Scientist: The target is the molybdopterin synthase subunit MoaD from Micromonosporaceae: MVTVLLSAGWAHRGQRRFVCPEGTVRDIIREFVATYPAYRRRLLDSAGEPLTYYNVYLDGVLVENADRARVWVGSDSTVAIVPPLAGG

The starting nanobody is: EVQLVESGGGLVQPGGSLTLSCAASGFTVRDYGMAWYRQAPGKKRELVAGIATDGRTKYDDSVKGRFTISRDNAKNSVYLQMNSLRAEDTAVYYCARPRTRRNPGEYLVWGQGTLVTVSS

Modelled complex:
């Protein structure tokens, strides 16, 4: 299983850590939204693809937008979703 | 240390079949998600198939229904059964495992690769 970690500002009722099945970074984000639909508008476009305005870190290492569909994530890894800083 | 050794590549006619093998050493395949990637000339290395620790599989759309990833924990190996091969499947195929310690731009541990050529 993979941990999805949200920033504190996106936590609902304090929950920042979530468990999702293994897959590519893209798949994990899509599965996370399938389980927690309240995050759909923040994370996916209308076609169901991850939006690009937030950053994704795999075990602390930035995953480039173009790599999200190609990076296979194994168990015990953390995928952190981080919104942009104010002013971009 | 951790090693992945691919084998089974070769020349095959369109419509043919081929089985790739990945022998792992230095770790237990059961404990990791494993994946096959391929790299065609002039292209980036792309995911073909993955198998999670719990056995669930994922496939690139271009290979769904034709390729099957599997593993044999007793032999500490991962396989890619490739059926109905097409010219666009020509590539070097790599076995991959997630890294336990990551560096920028380095997400996976790779094997040396095995060449598959689909040509009439």
């Amino acid at each position: 299983m993979v941990t999805v970690l949200l920033s504190a500002g996106w936590a609902h009722r304090g929950q920042r850590r979530f468990v999702c099945p293994e897959g590519t970074v893209r798949d994990i984000i899509r599965e996370f939204v399938a389980t927690y639909p309240a995050y759909r508008r923040r994370l996916l476009d209308s076609a169901g693809e991850p939006l690009t305005y937030y950053n994704v870190y795999l075990d602390g290492v930035l995953v480039e937008n173009a790599d999200r569909a190609r990076v296979w994530v194994g168990s015990d890894s953390t995928v952190a979703i981080v919104p942009p800083l104010a002013g971009g | 240390e951790v090693q992945l050794v691919e084998s089974g590549g070769g020349l095959v006619q369109p419509g043919g079949s081929l089985t790739l093998s990945c022998a792992a050493s230095g770790f237990t395949v059961r404990d990791y998600g494993m994946a096959w990637y391929r790299q065609a000339p002039g292209k980036k290395r792309e995911l073909v198939a993955g198998i999670a620790t719990d056995g669930r599989t994922k496939y690139d759309d271009s290979v769904k229904g034709r390729f099957t990833i599997s593993r044999d924990n007793a032999k500490n190996s991962v396989y890619l059964q490739m059926n109905s091969l097409r010219a666009e499947d020509t590539a070097v195929y790599y076995c991959a495992r997630p890294r336990t310690r990551r560096n920028p731009g380095e997400y996976l541990v790779w094997g040396q690769g095995t060449l598959v050529t689909v040509s009439s």

Colleague: All the structures and binding changes here are computed predictions, not experimental observations.

Scientist: Numbering sequentially along each chain, the binder's Pro98 in CDR3 rests against target Gly74. Is Pro98 to Ser predicted to weaken or strengthen binding?

Colleague: Neither; it's about steady, so the starting design remains the current lead. Serine only grazes target Trp72 and Gly74, while binder Lys58 and Arg99 pick up target Thr24 and Leu58, perhaps compensating.

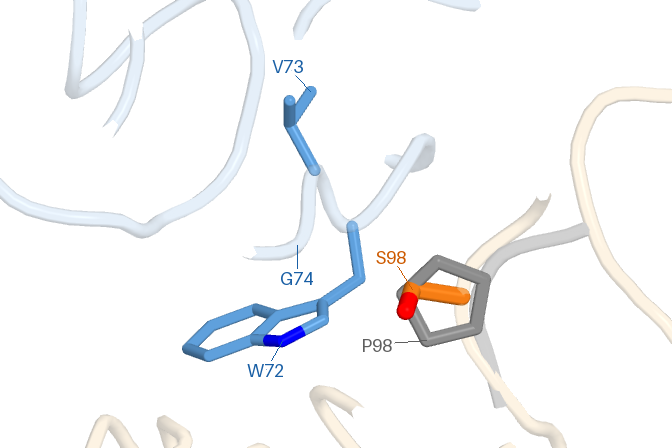
Pro98 to Ser, with the old side chain gray, the new one orange, and target Trp72, Val73 and Gly74 blue. Each close-up shows one of several predicted models, with close polar atoms joined by dashes; the text counts only contacts that most of the models share.

Scientist: Binder Thr53 in CDR2 lies against target Glu22, hydrogen bonding to it through both backbone and side chain. Is the Thr53 to Tyr mutant predicted to strengthen or weaken binding?

Colleague: Predicted to weaken it greatly. No reliable binding pose emerges. Threonine's short reach probably suits that glutamate, whereas tyrosine holds its hydroxyl beyond a bulky ring.

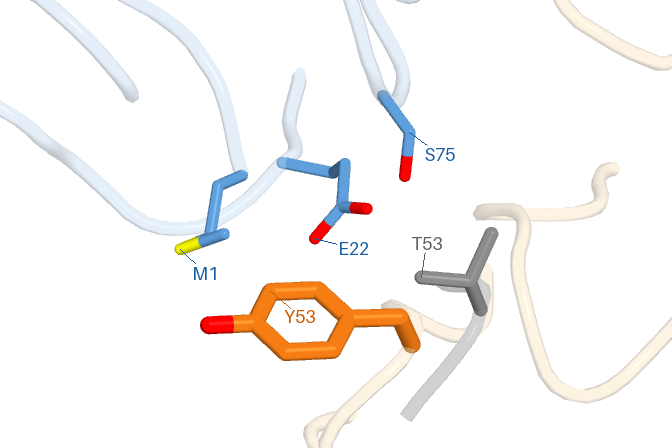
Thr53 to Tyr, with target Met1, Glu22 and Ser75.

Scientist: In CDR3, Tyr107 touches target Val63 and Val71 and hydrogen bonds to the backbone of Leu62. What's the verdict on Tyr107 to Phe?

Colleague: Favourable: predicted binding improves, and this becomes the current lead. The hydrogen bond goes, but the ring keeps both valines and adds target Leu58 and Val61. Without its hydroxyl, it probably settles better into this hydrophobic patch.

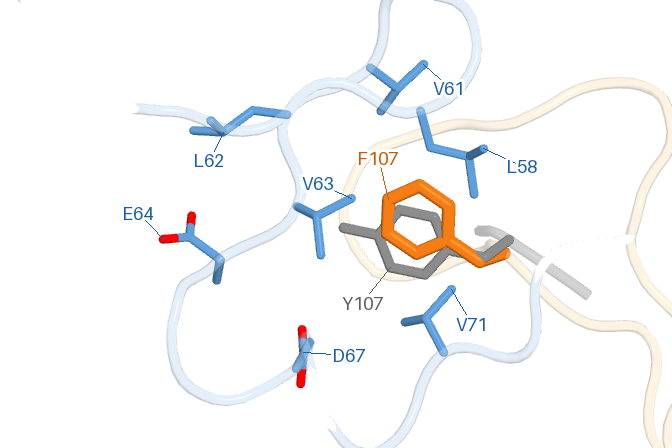
Tyr107 to Phe, with target Leu58, Val61, Leu62, Val63 and Val71.

Scientist: Binder Lys58 in CDR2 lies against target Trp72 and Asp27, forming a salt bridge with the latter. Does Lys58 to Tyr reduce predicted affinity?

Colleague: Yes, sharply. Tyrosine contacts target Thr24 and Trp72 but cannot replace the salt bridge, which is the likely cost. Binder Tyr37 also loses its packing against target Arg70, though binder Asp31 gains a backbone hydrogen bond to target Ser75.

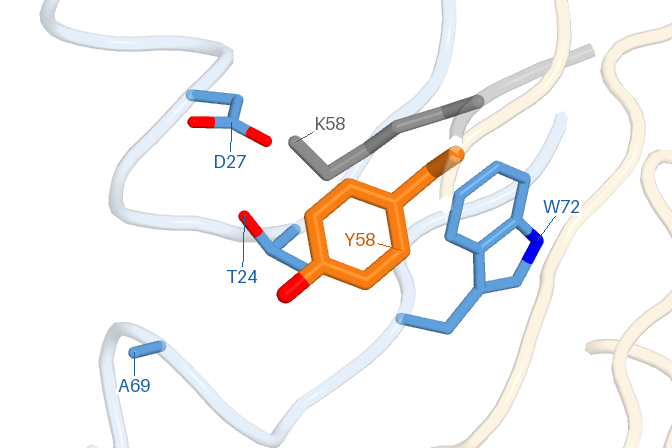
Lys58 to Tyr, with target Thr24, Asp27, Ala69 and Trp72.

Scientist: Ala52, also in CDR2, sits against target Glu22. Would you keep the Ala52 to Leu mutant or drop it?

Colleague: Drop it; modelled binding suffers. Leucine retains Glu22 and reaches target Trp72, which also gains contacts with binder Gly33 and Leu108. Those additions don't explain the decline, though a larger greasy group may be unwelcome beside a charged glutamate.

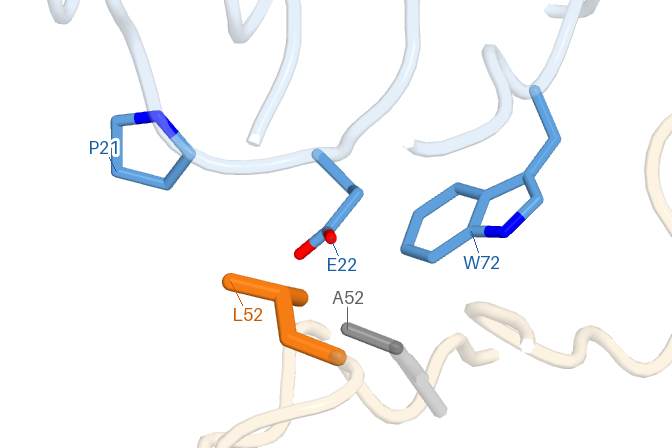
Ala52 to Leu, with target Pro21, Glu22 and Trp72.

Scientist: Ala35 in CDR1 touches target Trp72. Does Ala35 to Leu weaken or strengthen computed binding?

Colleague: Neither; it holds about level, and the current lead stands. Leucine still meets Trp72, while binder Tyr37 loses its hydrogen bond to that residue's backbone. Extra bulk alone seems to bring no net benefit.

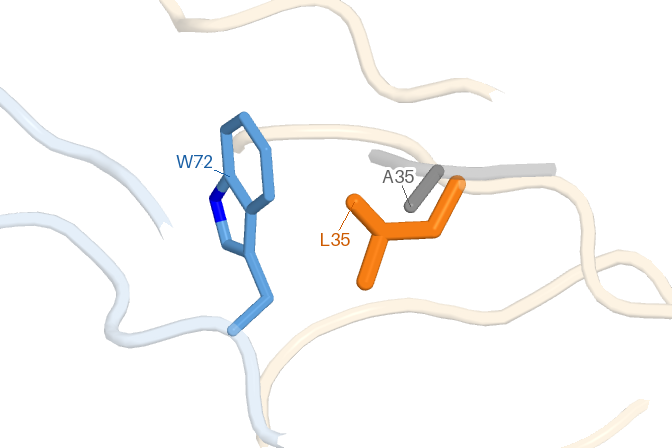
Ala35 to Leu, with target Trp72.

Scientist: Taking that same alanine against Trp72, is Ala35 to Ile predicted to strengthen or weaken binding?

Colleague: Predicted to strengthen it, so Ile35 joins Phe107 in the current lead. Isoleucine also rests on Trp72, and the same Tyr37 hydrogen bond disappears. Binder Glu46 loses its salt bridge to target Arg70, while binder Lys58 reaches target Thr24 and nears the like-charged Arg26. These shifts don't readily explain the gain; perhaps branching close to the backbone fits the indole ring better than leucine's shape does.

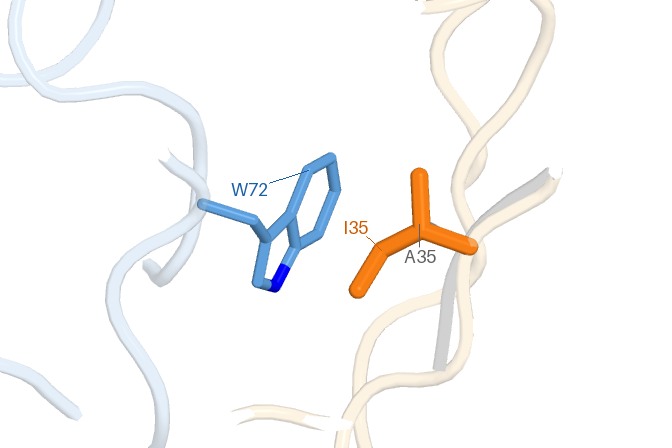
Ala35 to Ile, with target Trp72.

Scientist: Binder Pro98 still lies against target Gly74. What's the verdict on Pro98 to Gln?

Colleague: Unfavourable, with much weaker predicted binding. Glutamine keeps Gly74, and binder Arg99 gains a salt bridge to target Asp59. However, binder Phe107 loses target Val61 and Val63, and binder Lys58 loses target Thr24. Since the small serine is tolerated, the longer side chain may be disturbing how CDR3 sits.

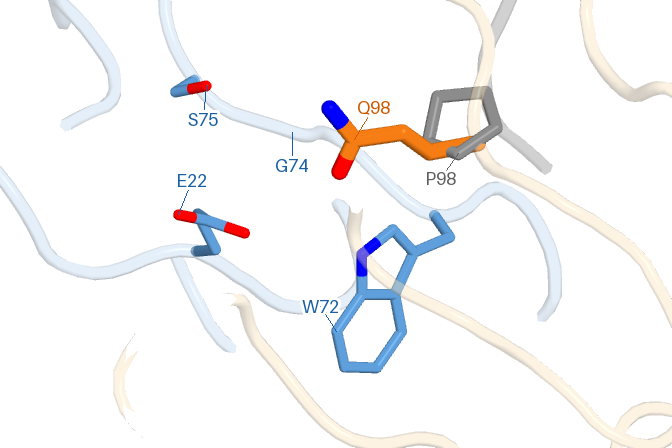
Pro98 to Gln, with target Glu22, Trp72, Gly74 and Ser75.

Scientist: The current lead has Ile35 against target Trp72. Does Ile35 to Trp reduce the expected affinity?

Colleague: Yes, severely, and the mutant has no dependable pose. A space that accepts alanine, leucine and isoleucine is probably too small for tryptophan's double ring.

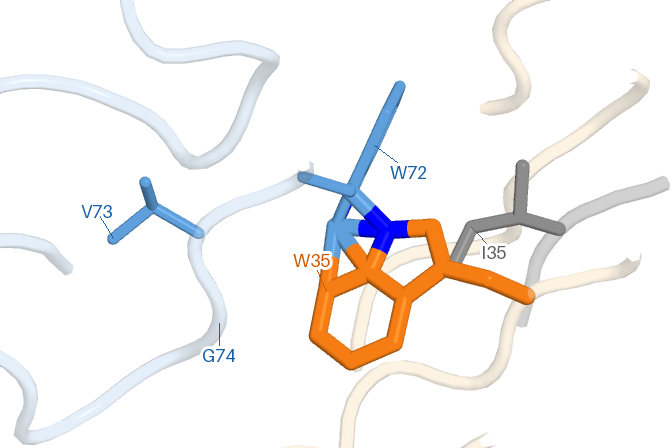
Ile35 to Trp, with target Trp72, Val73 and Gly74.

Scientist: Back at the binder proline touching target Gly74, would you keep Pro98 to Asp or drop it?

Colleague: Drop it; predicted binding suffers badly. Aspartate meets target Trp72 and hydrogen bonds to the Gly74 backbone, but the pose shifts. Binder Leu47 takes over target Thr24 from binder Lys58, which gains a salt bridge to target Glu31. Binder Tyr37 and Thr53 lose their packing against target Arg70 and Glu22, respectively. Accommodating a charge here may unsettle the wider interface.

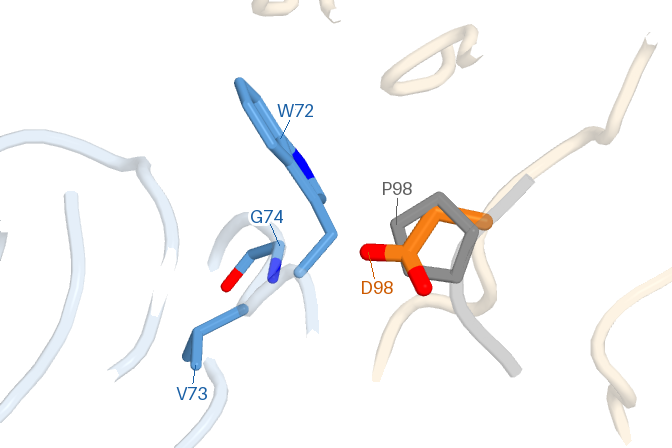
Pro98 to Asp, with target Trp72, Val73 and Gly74.

Scientist: Binder Phe107 covers target Leu58, Val61, Val63 and Val71. Does Phe107 to Leu weaken or strengthen modelled binding?

Colleague: It weakens it. Leucine loses Val63 while keeping the others. Binder Pro98 and Arg101 gain contacts with target Trp72 and Asp76, respectively, but these apparently cannot make up for covering less of the hydrophobic patch.

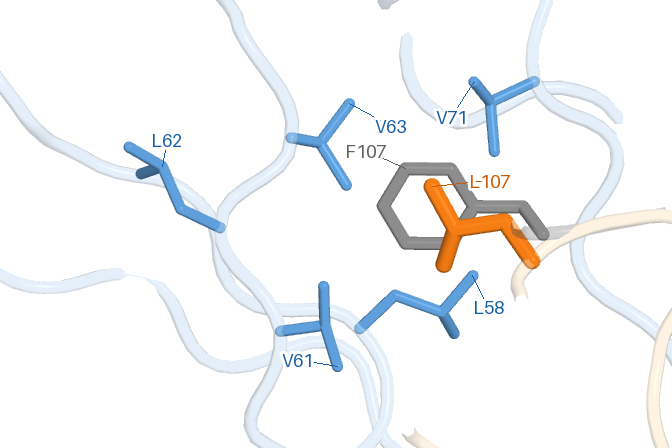
Phe107 to Leu, with target Leu58, Val61, Val63 and Val71.

Scientist: Gly50 in CDR2 only brushes target Trp72. Is Gly50 to Asp predicted to strengthen or weaken binding?

Colleague: Predicted to weaken it drastically, with no trustworthy pose to inspect. There may be little room for a side chain so near the tryptophan, and burying a charge would add to the cost.

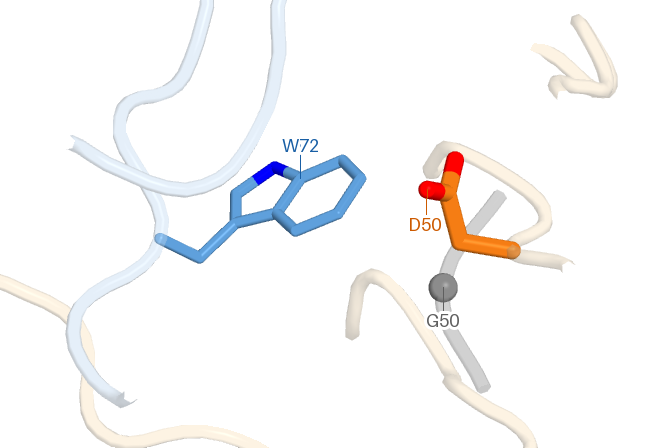
Gly50 to Asp, with target Trp72.

Scientist: Its binder neighbour Ile51 also makes only glancing contact with target Trp72. What's the verdict on Ile51 to Phe?

Colleague: Neutral. Predicted binding is essentially unchanged, and Ile51 stays. Phenylalanine hardly reaches Trp72 either, suggesting that this side chain contributes little to the interface.

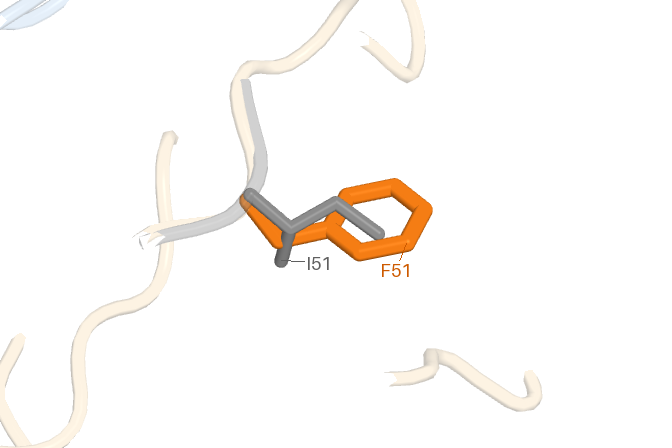
Ile51 to Phe, with no target residue close enough to be drawn.

Scientist: Arg102 in CDR3 touches target Leu58 and pairs with Asp59 in the starting design, but in the current lead it merely skims target Val61. Does Arg102 to Asn reduce predicted affinity?

Colleague: No, it raises it, and the mutation joins Ile35 and Phe107 in the current lead. Both Asn102 and binder Pro104 now nestle against Val61. The shorter, uncharged side chain may let the loop lie closer to this nonpolar surface.

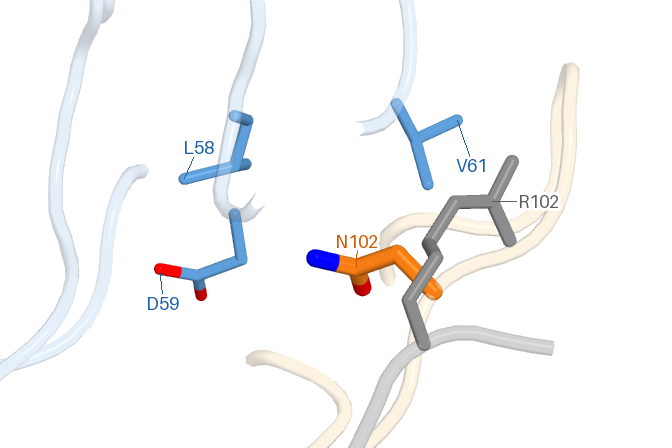
Arg102 to Asn, with target Leu58, Asp59 and Val61.

Scientist: With Pro104 of CDR3 now against target Val61, would you keep Pro104 to Ile or drop it?

Colleague: Drop it; computed binding declines. Isoleucine scarcely reaches Val61, and binder Asn102 loses its packing there too. Proline's rigid ring probably shapes the turn that presents both residues.

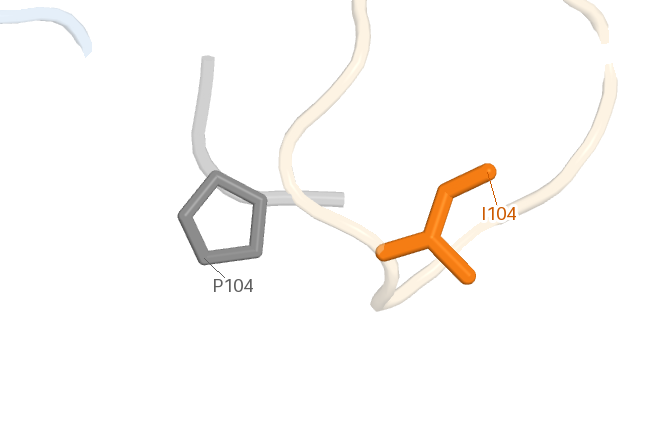
Pro104 to Ile, with the old binder laid onto the new pose and no target residue close enough to be drawn.

Scientist: Returning to binder Gly50 and its faint contact with target Trp72, does Gly50 to Lys weaken or strengthen predicted binding?

Colleague: It weakens it greatly, leaving no convincing pose. Both charges fare badly here, which suggests a shortage of space or a penalty for burying either one. These mutants don't separate the two explanations.

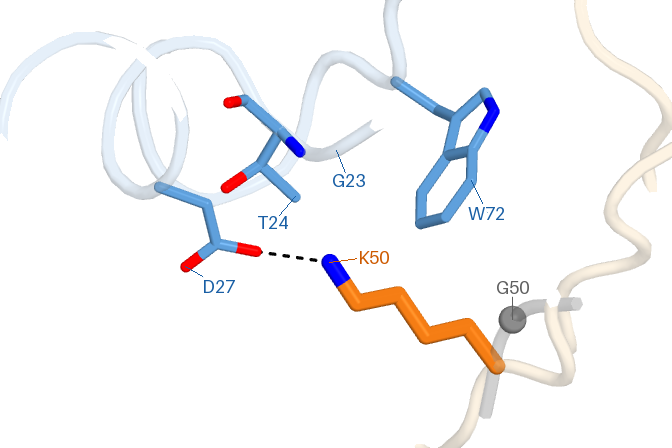
Gly50 to Lys, with target Gly23, Thr24, Asp27 and Trp72.

Scientist: Binder Asn102 leans on target Val61. Is Asn102 to Gly predicted to strengthen or weaken binding?

Colleague: Predicted to weaken it. Glycine makes no lasting contact with the target, and binder Pro104 comes away from Val61 as well. Removing the side chain probably both costs contact surface and loosens the loop.

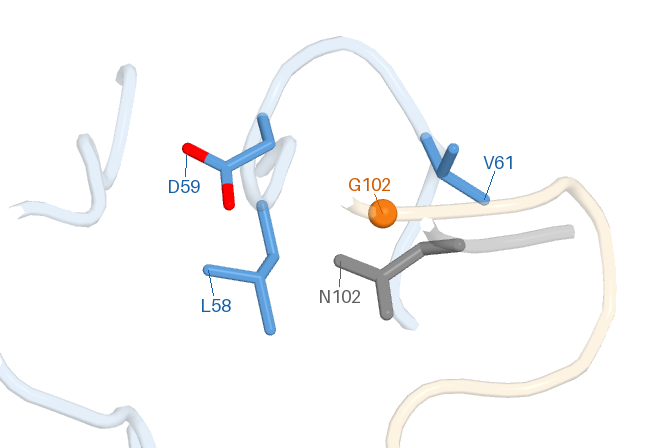
Asn102 to Gly, with target Leu58, Asp59 and Val61.

Scientist: In the current lead, Pro104 still meets target Val61. What's the verdict on Pro104 to Trp?

Colleague: Unfavourable, with weaker binding expected. For all its size, tryptophan finds no stable contact with the target. As with isoleucine, a larger hydrophobic group seems a poor substitute for proline's geometry.

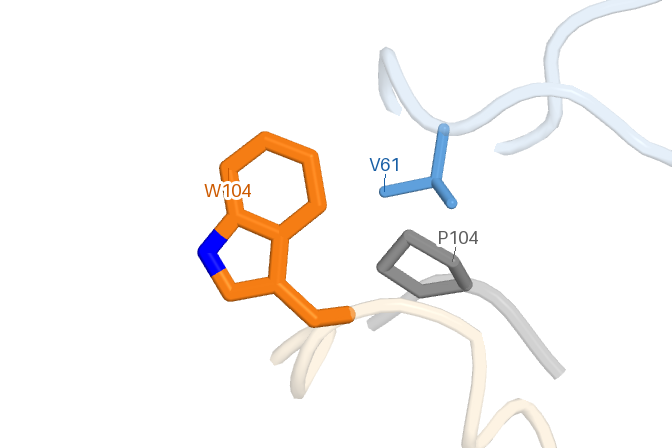
Pro104 to Trp, with target Val61.

Scientist: And at the binder asparagine against target Val61, does Asn102 to Ile reduce modelled affinity?

Colleague: No, it leaves it about as is, so Asn102 stays. Isoleucine touches target Leu58 and Asp59 as well as Val61, without a clear benefit. A medium-sized, uncharged side chain seems sufficient, whether polar or not.

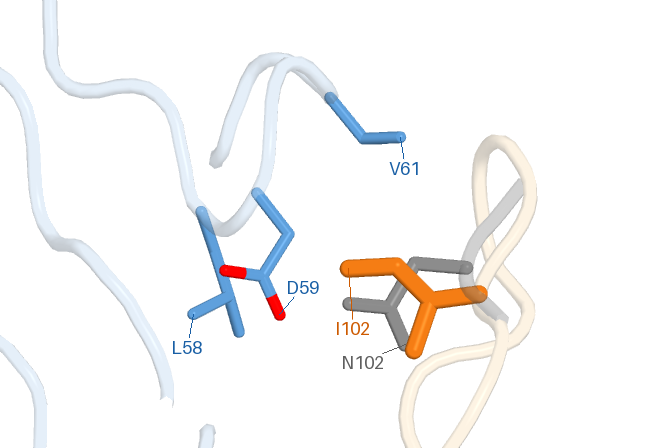
Asn102 to Ile, with target Leu58, Asp59 and Val61.

Scientist: Which design comes out best overall?

Colleague: The one combining Ala35 to Ile, Arg102 to Asn and Tyr107 to Phe. It is predicted to bind far better than the start, with a confidently modelled interface. Its sequence is: EVQLVESGGGLVQPGGSLTLSCAASGFTVRDYGMIWYRQAPGKKRELVAGIATDGRTKYDDSVKGRFTISRDNAKNSVYLQMNSLRAEDTAVYYCARPRTRNNPGEFLVWGQGTLVTVSS

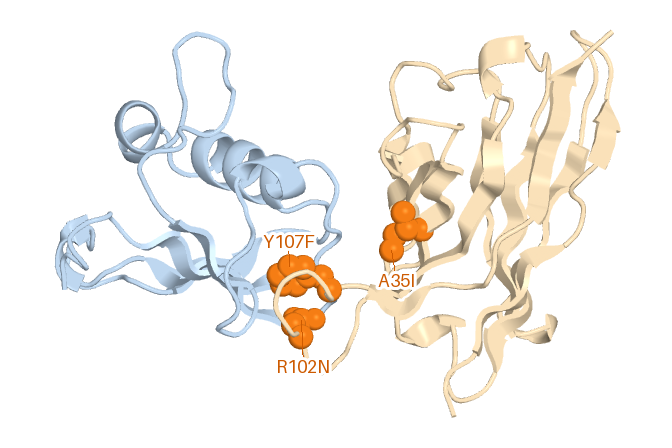
The whole final complex, with the target pale blue, the binder pale orange, and side chains that differ from the start as orange spheres.

Scientist: So what does this target want from a binder?

Colleague: The predictions favour a close fit at two nonpolar sites. Target Trp72 is best matched by isoleucine at binder position 35. The patch of target Leu58, Val61, Val63 and Val71 prefers phenylalanine at 107 over tyrosine or leucine. At its edge, Val61 is suited by proline at 104 and a medium-sized neutral residue, asparagine or isoleucine, at 102.

They also favour keeping the polar anchors: binder Thr53 hydrogen bonding to target Glu22, with a small Ala52 beside it, and binder Lys58 pairing with target Asp27. In the final model, binder Tyr37 and Arg45 hold target Arg70, and binder Arg56 forms a salt bridge with target Glu31, though no mutant tests those positions directly.

The predictions argue against bulky aromatics at binder positions 35, 53 and 58, a charged residue in place of Gly50, glutamine or aspartate in place of Pro98, and glycine at 102. Extra contacts alone are a poor guide, especially when they come at the expense of these anchors or the fit of CDR3.